# Minibinder variants against Protein yippee-like

Target, Protein yippee-like: MVKTFQAYLPSTNRTYSCVHCRAHLASHDELISKSFQGSQGPAYLFNSVVNVGCGQTEERVLLTGLHAVADIYCECCKTPLGWKYEHAYESSQKYKEGKYIIELAHMIKENGWD

Starting binder: GLSLRNKRDRREVMIKFGKVAQEVVKEEGVENVDITFKLLYNGKIEYEVKNEKYRKIVEKMRRRAEKAVREVKESR

The two are predicted to dock like this:
């Protein structure tokens, strides 16, 4: 049996969690933008995440231009979450480099919201 | 000739494709819409879009990008 290690965000943080397994994914304090749209629906851009694994980096043409991205997954349950921007080839898009997209369909608000 | 199975050729086409994407988003005034396009080996372009609001812009992008791919192939 493979042991699963799960990180936890401070209980005072407004936290986004995996909709499937409830693992913590990101603090609201790390949210950069709520205005993103992916192929599967609306998405949030985060500066950093926890309990997230990355797949292999691939070059993809996005509607906003050529990027190098890696799909990301919940490390605890392997549910696809979105992608990480590794590199943006257009200067106007470089603010996304090193940041994470999580699609809203894969998140639930938990801890600290009330 | 140009072959989309060749890594250098494919990357050249993908760079051109990215430039077309930038032109289209600028014309349409959209931001932060990162719908993925797949470039097939035969030069066709596929996409998935769930939100119908963006279907027209992604289709415009696909058509314009496929034209650009054909132009690159013909210049070789």
């Amino acid at each position: 049996m493979v042991k699963t290690f799960q990180a936890y965000l401070p209980s005072t943080n407004r936290t986004y969690s995996c909709v499937h397994c409830r693992a913590h994914l990101a603090s609201h304090d790390e949210l950069i933008s709520k205005s993103f749209q992916g192929s599967q629906g609306p998405a949030y851009l985060f500066n950093s995440v926890v309990n997230v694994g990355c797949g292999q980096t691939e070059e993809r043409v996005l509607l906003t231009g050529l990027h190098a991205v890696a799909d990301i997954y919940c490390e605890c349950c392997k549910t696809p979450l979105g992608w990480k921007y590794e590199h943006a080839y257009e200067s106007s898009q470089k603010y996304k480099e090193g940041k994470y997209i999580i699609e809203l369909a894969h998140m639930i608000k938990e801890n600290g919201w009330d | 000739g140009l072959s989309l199975r060749n890594k250098r050729d494919r990357r050249e086409v993908m760079i051109k494709f990215g430039k077309v994407a930038q032109e289209v988003v600028k014309e349409e005034g959209v931001e932060n819409v990162d719908i993925t396009f797949k470039l097939l080996y035969n030069g066709k372009i596929e996409y998935e879009v769930k939100n119908e609001k963006y279907r027209k812009i992604v289709e415009k992008m696909r058509r314009r990008a496929e034209k650009a791919v054909r132009e690159v192939k013909e210049s070789r």

None of these binders was made or assayed; all structures and binding effects are computed predictions.

1. The starting binder served as the first template, the design against which a variant was compared. The swap F37V shortened a binder loop residue that lay against target L62 and L63 and shared a backbone hydrogen bond with target V61. With F37V in place, the binder was predicted to underperform the template, and F37 stayed. Valine kept the backbone bond and touched V61 but reached neither leucine, and binder I57 also lost L63. The large ring probably covered this hydrophobic loop in a way that valine could not.

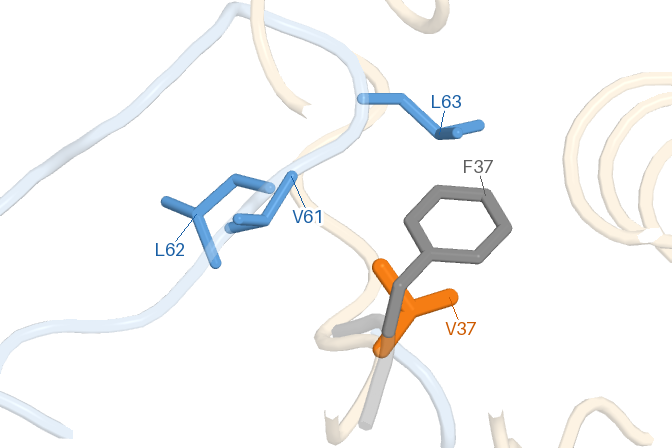
F37V beside target V61, L62 and L63, with the old side chain in gray, the new one in orange and target residues in blue. In every panel, a dashed line is a polar contact in that particular model; the text goes by what most predictions agree on, which may be fewer bonds.

2. Q22R changed a residue in binder helix 1 that hydrogen-bonded to the backbone of target T64 and rested against target E90. My reading of the prediction was that Q22R left binding about unchanged, so the template stood. Arginine gave up the T64 bond, formed one with target S92, and contacted target G65 and E90. One long polar side chain seemed able to replace another by finding a different partner.

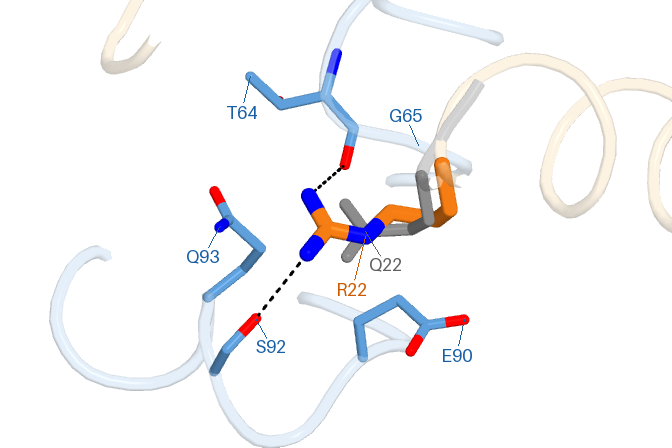
Q22R with target T64, G65, E90, S92 and Q93.

3. E31K reversed the charge of a binder loop residue that only grazed target S35. In the model, E31K likely favored complex formation, and it entered the template. Lysine made no lasting contact with the target, so direct interactions did not explain the gain. A longer-range electrostatic effect or a change in the loop's preferred shape was possible.

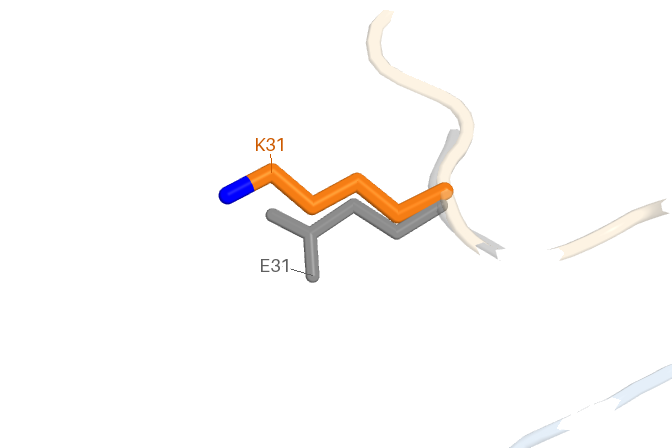
E31K, with no target residue near enough to be drawn.

4. E48S trimmed a binder loop residue that hydrogen-bonded to target S39 through its backbone and to target Q40 through its side chain. The E48S variant was predicted to bind about as well as the template and was not adopted. Serine kept the S39 bond and dropped the one to Q40. That side-chain bond apparently contributed little, as is common where water can take the place of a polar partner.

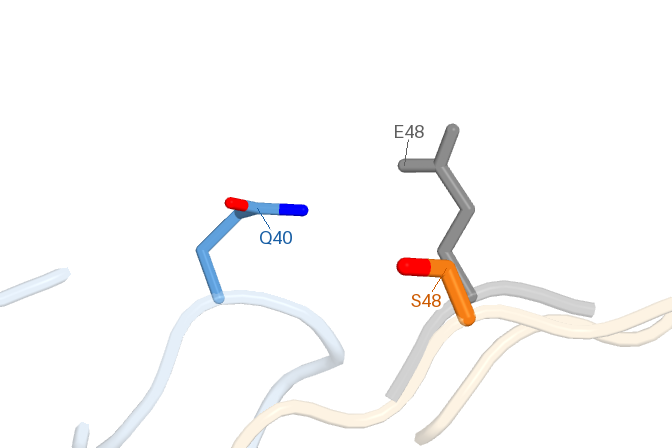
E48S with target Q40.

5. A21F put an aromatic ring in binder helix 1, where alanine's methyl group had sat against target L63. The binder with A21F came out as a far weaker predicted hit than the template and was set aside. Phenylalanine touched target V61, L62 and L63, but binder I57 lost L63, binder T36 lost its backbone bond to target S39, and binder K19 lost a salt bridge to target E90. The ring probably needed more room than the site offered, gaining its own contacts at the expense of the surrounding fit.

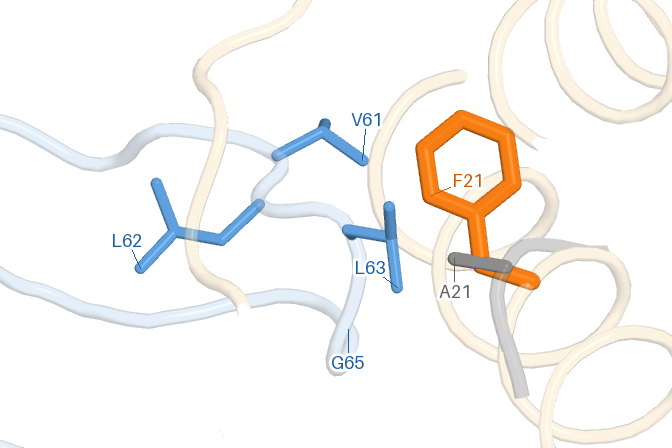
A21F with target V61, L62, L63 and G65.

6. V49H and K50L changed adjacent binder loop residues. V49 had only brushed target S39, while K50 shared a backbone hydrogen bond with S39 and both touched and hydrogen-bonded to target Q40. With both swaps in place, the binder was expected to underperform the template, and neither was kept. H49 remained marginal, L50 touched Q40 but made neither hydrogen bond, and binder E48 also lost its bond to Q40. Losing the lysine's bonds to this polar loop was a plausible cause, although the effects of the two swaps could not be separated.

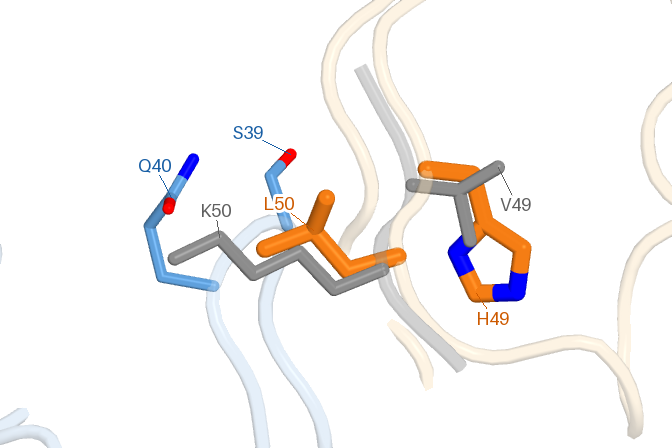
V49H and K50L with target S39 and Q40.

7. T36E and V72I were made together. In the binder loop, T36 had leaned on target R60 and bonded through its backbone to target S39, whereas V72 in binder helix 2 had no persistent target contact. By the computed result, the pair likely favored complex formation, and both joined the template. E36 lost the S39 bond but formed a salt bridge with R60 and lay against R60 and target L62, while binder F37 gained contact with target V61. I72 stayed out of the interface. The new charge pair offered a natural explanation, but this variant could not assign the gain to either swap.

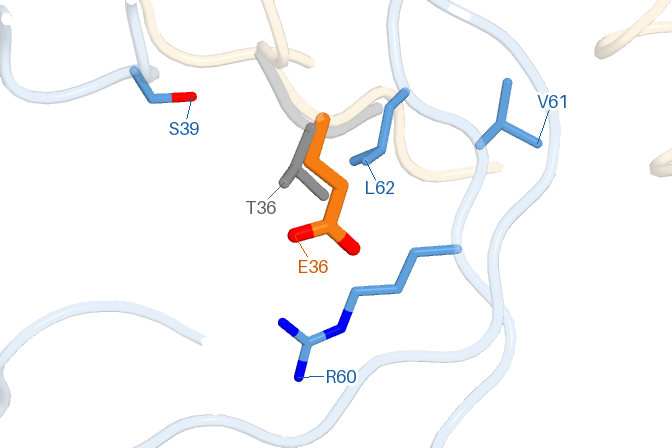
T36E with target S39, R60, V61 and L62.

8. Q22L placed a hydrophobic side chain in binder helix 1, where glutamine bonded to the backbone of target T64 and touched target E90. I took the prediction to mean that Q22L weakened binding greatly, and Q22 stayed. Leucine contacted T64 and E90 without a hydrogen bond, while binder F37 lost its packing against target V61 and binder I57 lost target L63. Since arginine had been tolerated, this position probably needed a hydrogen-bond donor to satisfy the polar target groups around it.

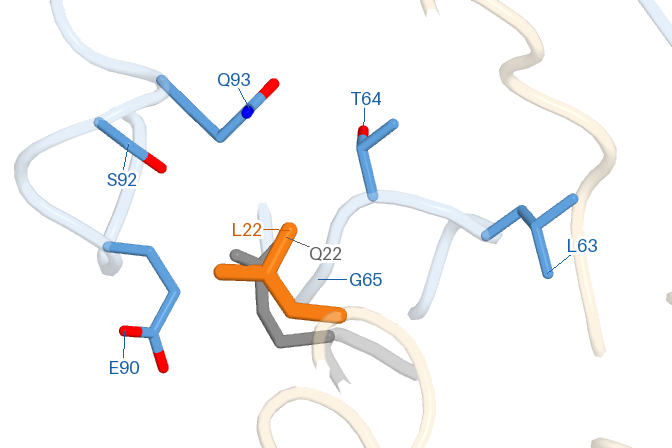
Q22L with target L63, T64, G65, E90, S92 and Q93.

9. Y54R replaced a tyrosine in binder helix 2 that rested on target Q37. In the model, Y54R likely disfavored complex formation by a wide margin, and the template was unchanged. Arginine found no stable partner on the target. The flat ring had presumably given Q37 a firm surface to lie against, which a flexible, charged chain did not reproduce.

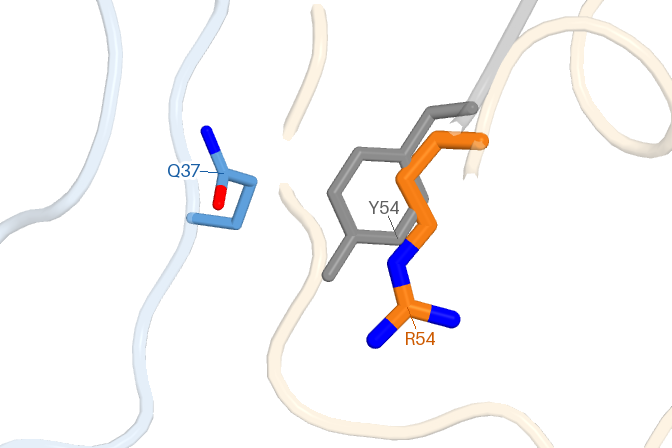
Y54R with target Q37.

10. I35R introduced a charge at a binder loop residue whose backbone hydrogen-bonded to that of target L63. The I35R variant was predicted to bind far worse than the template and was dropped. Arginine kept that bond and added others to the backbone of target G38 and S39. However, packing was lost between binder A21 and target L63, binder E36 and target L62, and binder F37 and target V61. Accommodating arginine seemed to loosen the fit along this hydrophobic stretch by more than the added bonds could repay.

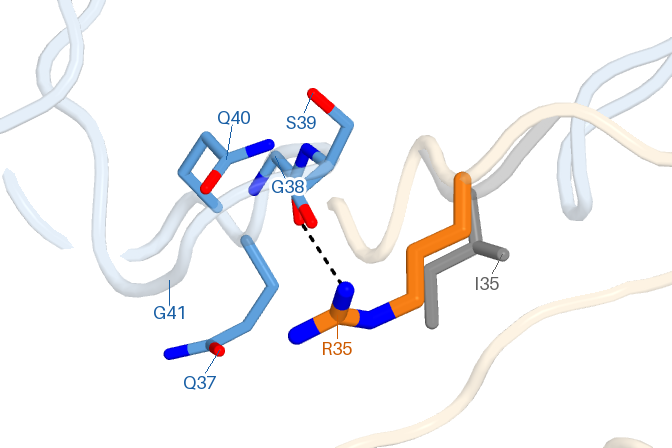
I35R with target Q37, G38, S39, Q40 and G41.

11. A21R put a long, charged side chain in place of the binder helix 1 alanine that touched target L63. With A21R in place, the binder was predicted to fall far short of the template, so A21 was retained. The variant could not be placed reliably on the target, leaving no new contacts to interpret. As with phenylalanine, excess bulk was the likely problem, perhaps compounded by a charge next to leucine.

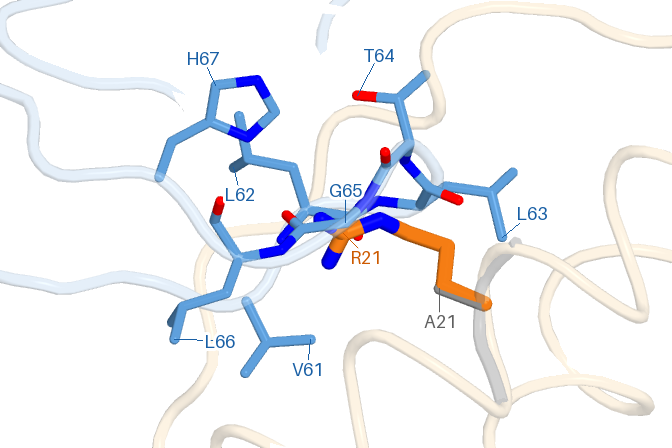
A21R, laid onto the template's pose, with target V61 through H67.

12. K19Y and I57W altered both binder helices. K19 in helix 1 had only glancing contact with target E90 in this template, and I57 in helix 2 sat against target L63. My reading of the model was that the pair weakened binding greatly, and neither was carried forward. Y19 had no regular target contact, and W57 scarcely reached L63. Binder A21 and V25 lost L63, and binder R11 lost its bond to target Y89, although V25 picked up target T64 and binder V30 met L63. Tryptophan may have disrupted the cluster around L63, but a contribution from K19Y could not be excluded.

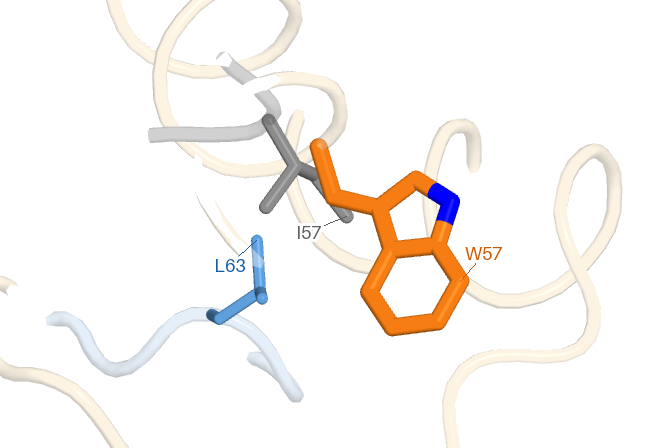
I57W with target L63.

13. G18V added a branched side chain to binder helix 1, where glycine had skimmed target G65, L66 and E90. As computed, G18V likely disfavored complex formation, and the template kept G18. Valine pressed against G65 and E90, binder Q22 switched its hydrogen bond from target T64 to E90, and binder I35 gained target G38. Meanwhile, binder R11 lost its bond to target Y89 and binder M14 lost target R60. Glycine probably allowed the helix a close approach that valine obstructed.

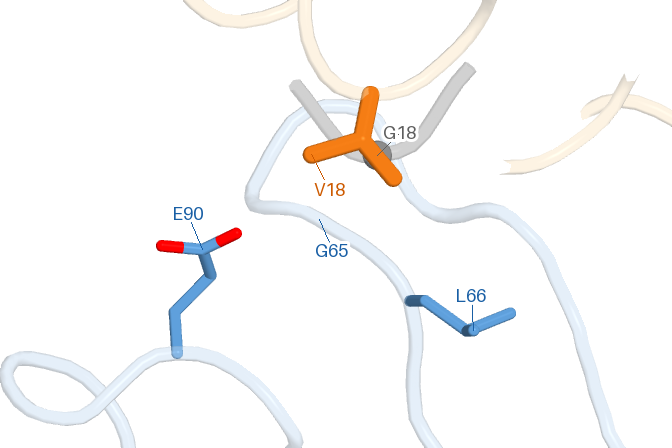
G18V with target G65, L66 and E90.

14. E36L removed the charge from the binder loop residue that formed a salt bridge with target R60 and lay against R60 and target L62. The E36L variant was predicted to bind worse than the template, so E36 remained. Leucine touched both residues and recovered the backbone bond to target S39, but could not form the salt bridge. With the packing preserved, the result suggested that the negative charge itself was useful opposite R60.

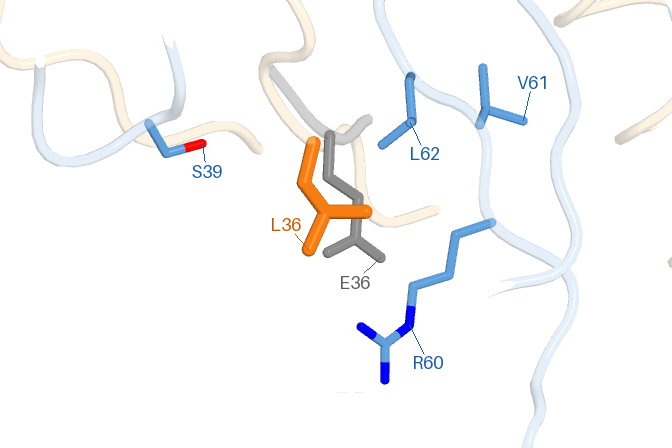
E36L with target S39, R60, V61 and L62.

15. A21M placed a flexible hydrophobic chain at the binder helix 1 alanine that met target L63. The binder with A21M was a weaker predicted hit than the template and was not kept. Methionine still touched L63, binder I35 gained target G38, and binder N51 met and hydrogen-bonded to target Q37. Against that, binder E36 and F37 lost target L62, and F37 lost its packing against target V61. Methionine's flexibility and lack of charge may have made it less disruptive than phenylalanine or arginine, but all three pointed to a site with little spare room.

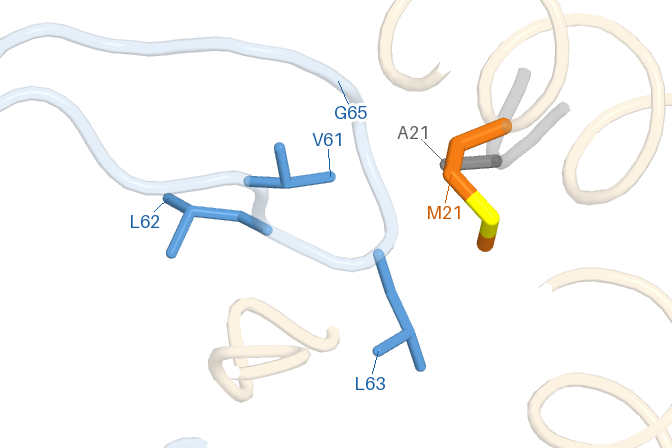
A21M with target V61, L62, L63 and G65.

16. F17L exchanged an aromatic ring in binder helix 1, which lay against target V61, for a smaller aliphatic side chain. With F17L in place, the binder was predicted to outperform the template, and the swap was kept. Leucine still contacted V61, and binder I15 gained target L66, while binder F37 lost target L62 and binder E48 lost its backbone bond to target S39. The smaller residue may have let the helix settle more favorably, though this mix of gains and losses did not clearly explain the result.

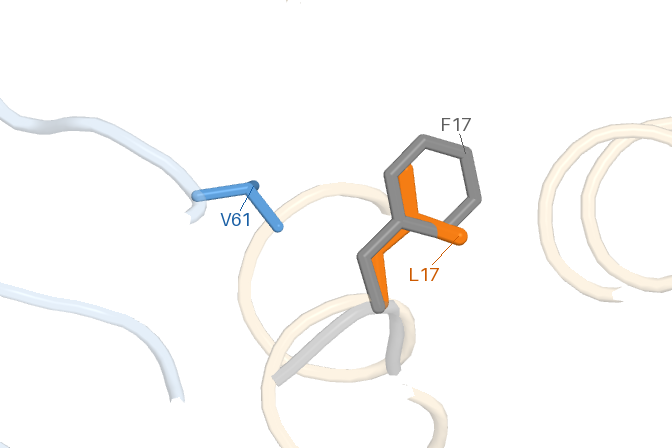
F17L with target V61.

The best design overall carried F17L, E31K, T36E and V72I. It was predicted to bind far better than the starting binder, and its interface was modelled with confidence.

Final binder: GLSLRNKRDRREVMIKLGKVAQEVVKEEGVKNVDIEFKLLYNGKIEYEVKNEKYRKIVEKMRRRAEKAVREIKESR

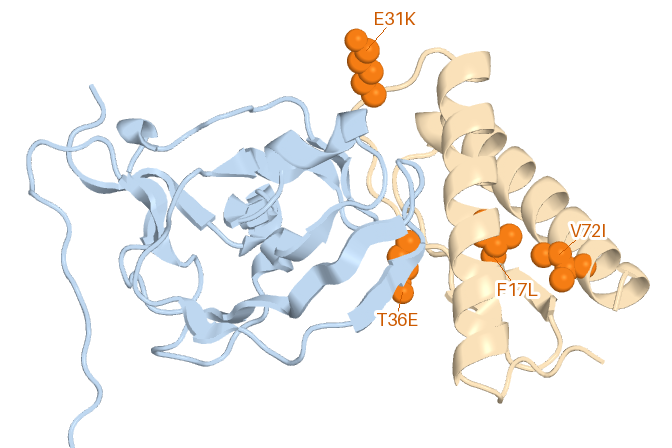
The whole final complex, with the target in pale blue, the binder in pale orange and the side chains that differ from the start as orange spheres.

The predictions favored a close hydrophobic fit around the target stretch from V61 to L66. Binder A21, V25, V33, F37, I57 and M61 surrounded target L63, binder M14, L17 and F37 covered target V61, and binder M14 and I15 met target L66. Backbone hydrogen bonds from binder N32, D34, I35, F37 and K50 secured the loop. Binder R11 and D34 formed salt bridges with target E59 and K96 respectively, though neither was varied.

Among the binder positions explored, the models preferred very small residues at 18 and 21, leucine over phenylalanine at 17, isoleucine over arginine at 35, and aromatic rings at 37 and 54. They also favored a hydrogen-bond donor at 22, an acidic residue at 36 facing target R60 and, for unclear reasons, lysine at 31. The changes to avoid were added bulk at 18 or 21, leucine at 22 or 36, and arginine at 35 or 54. Tryptophan at 57 and leucine at 50 were also suspect, but only on the evidence of paired swaps.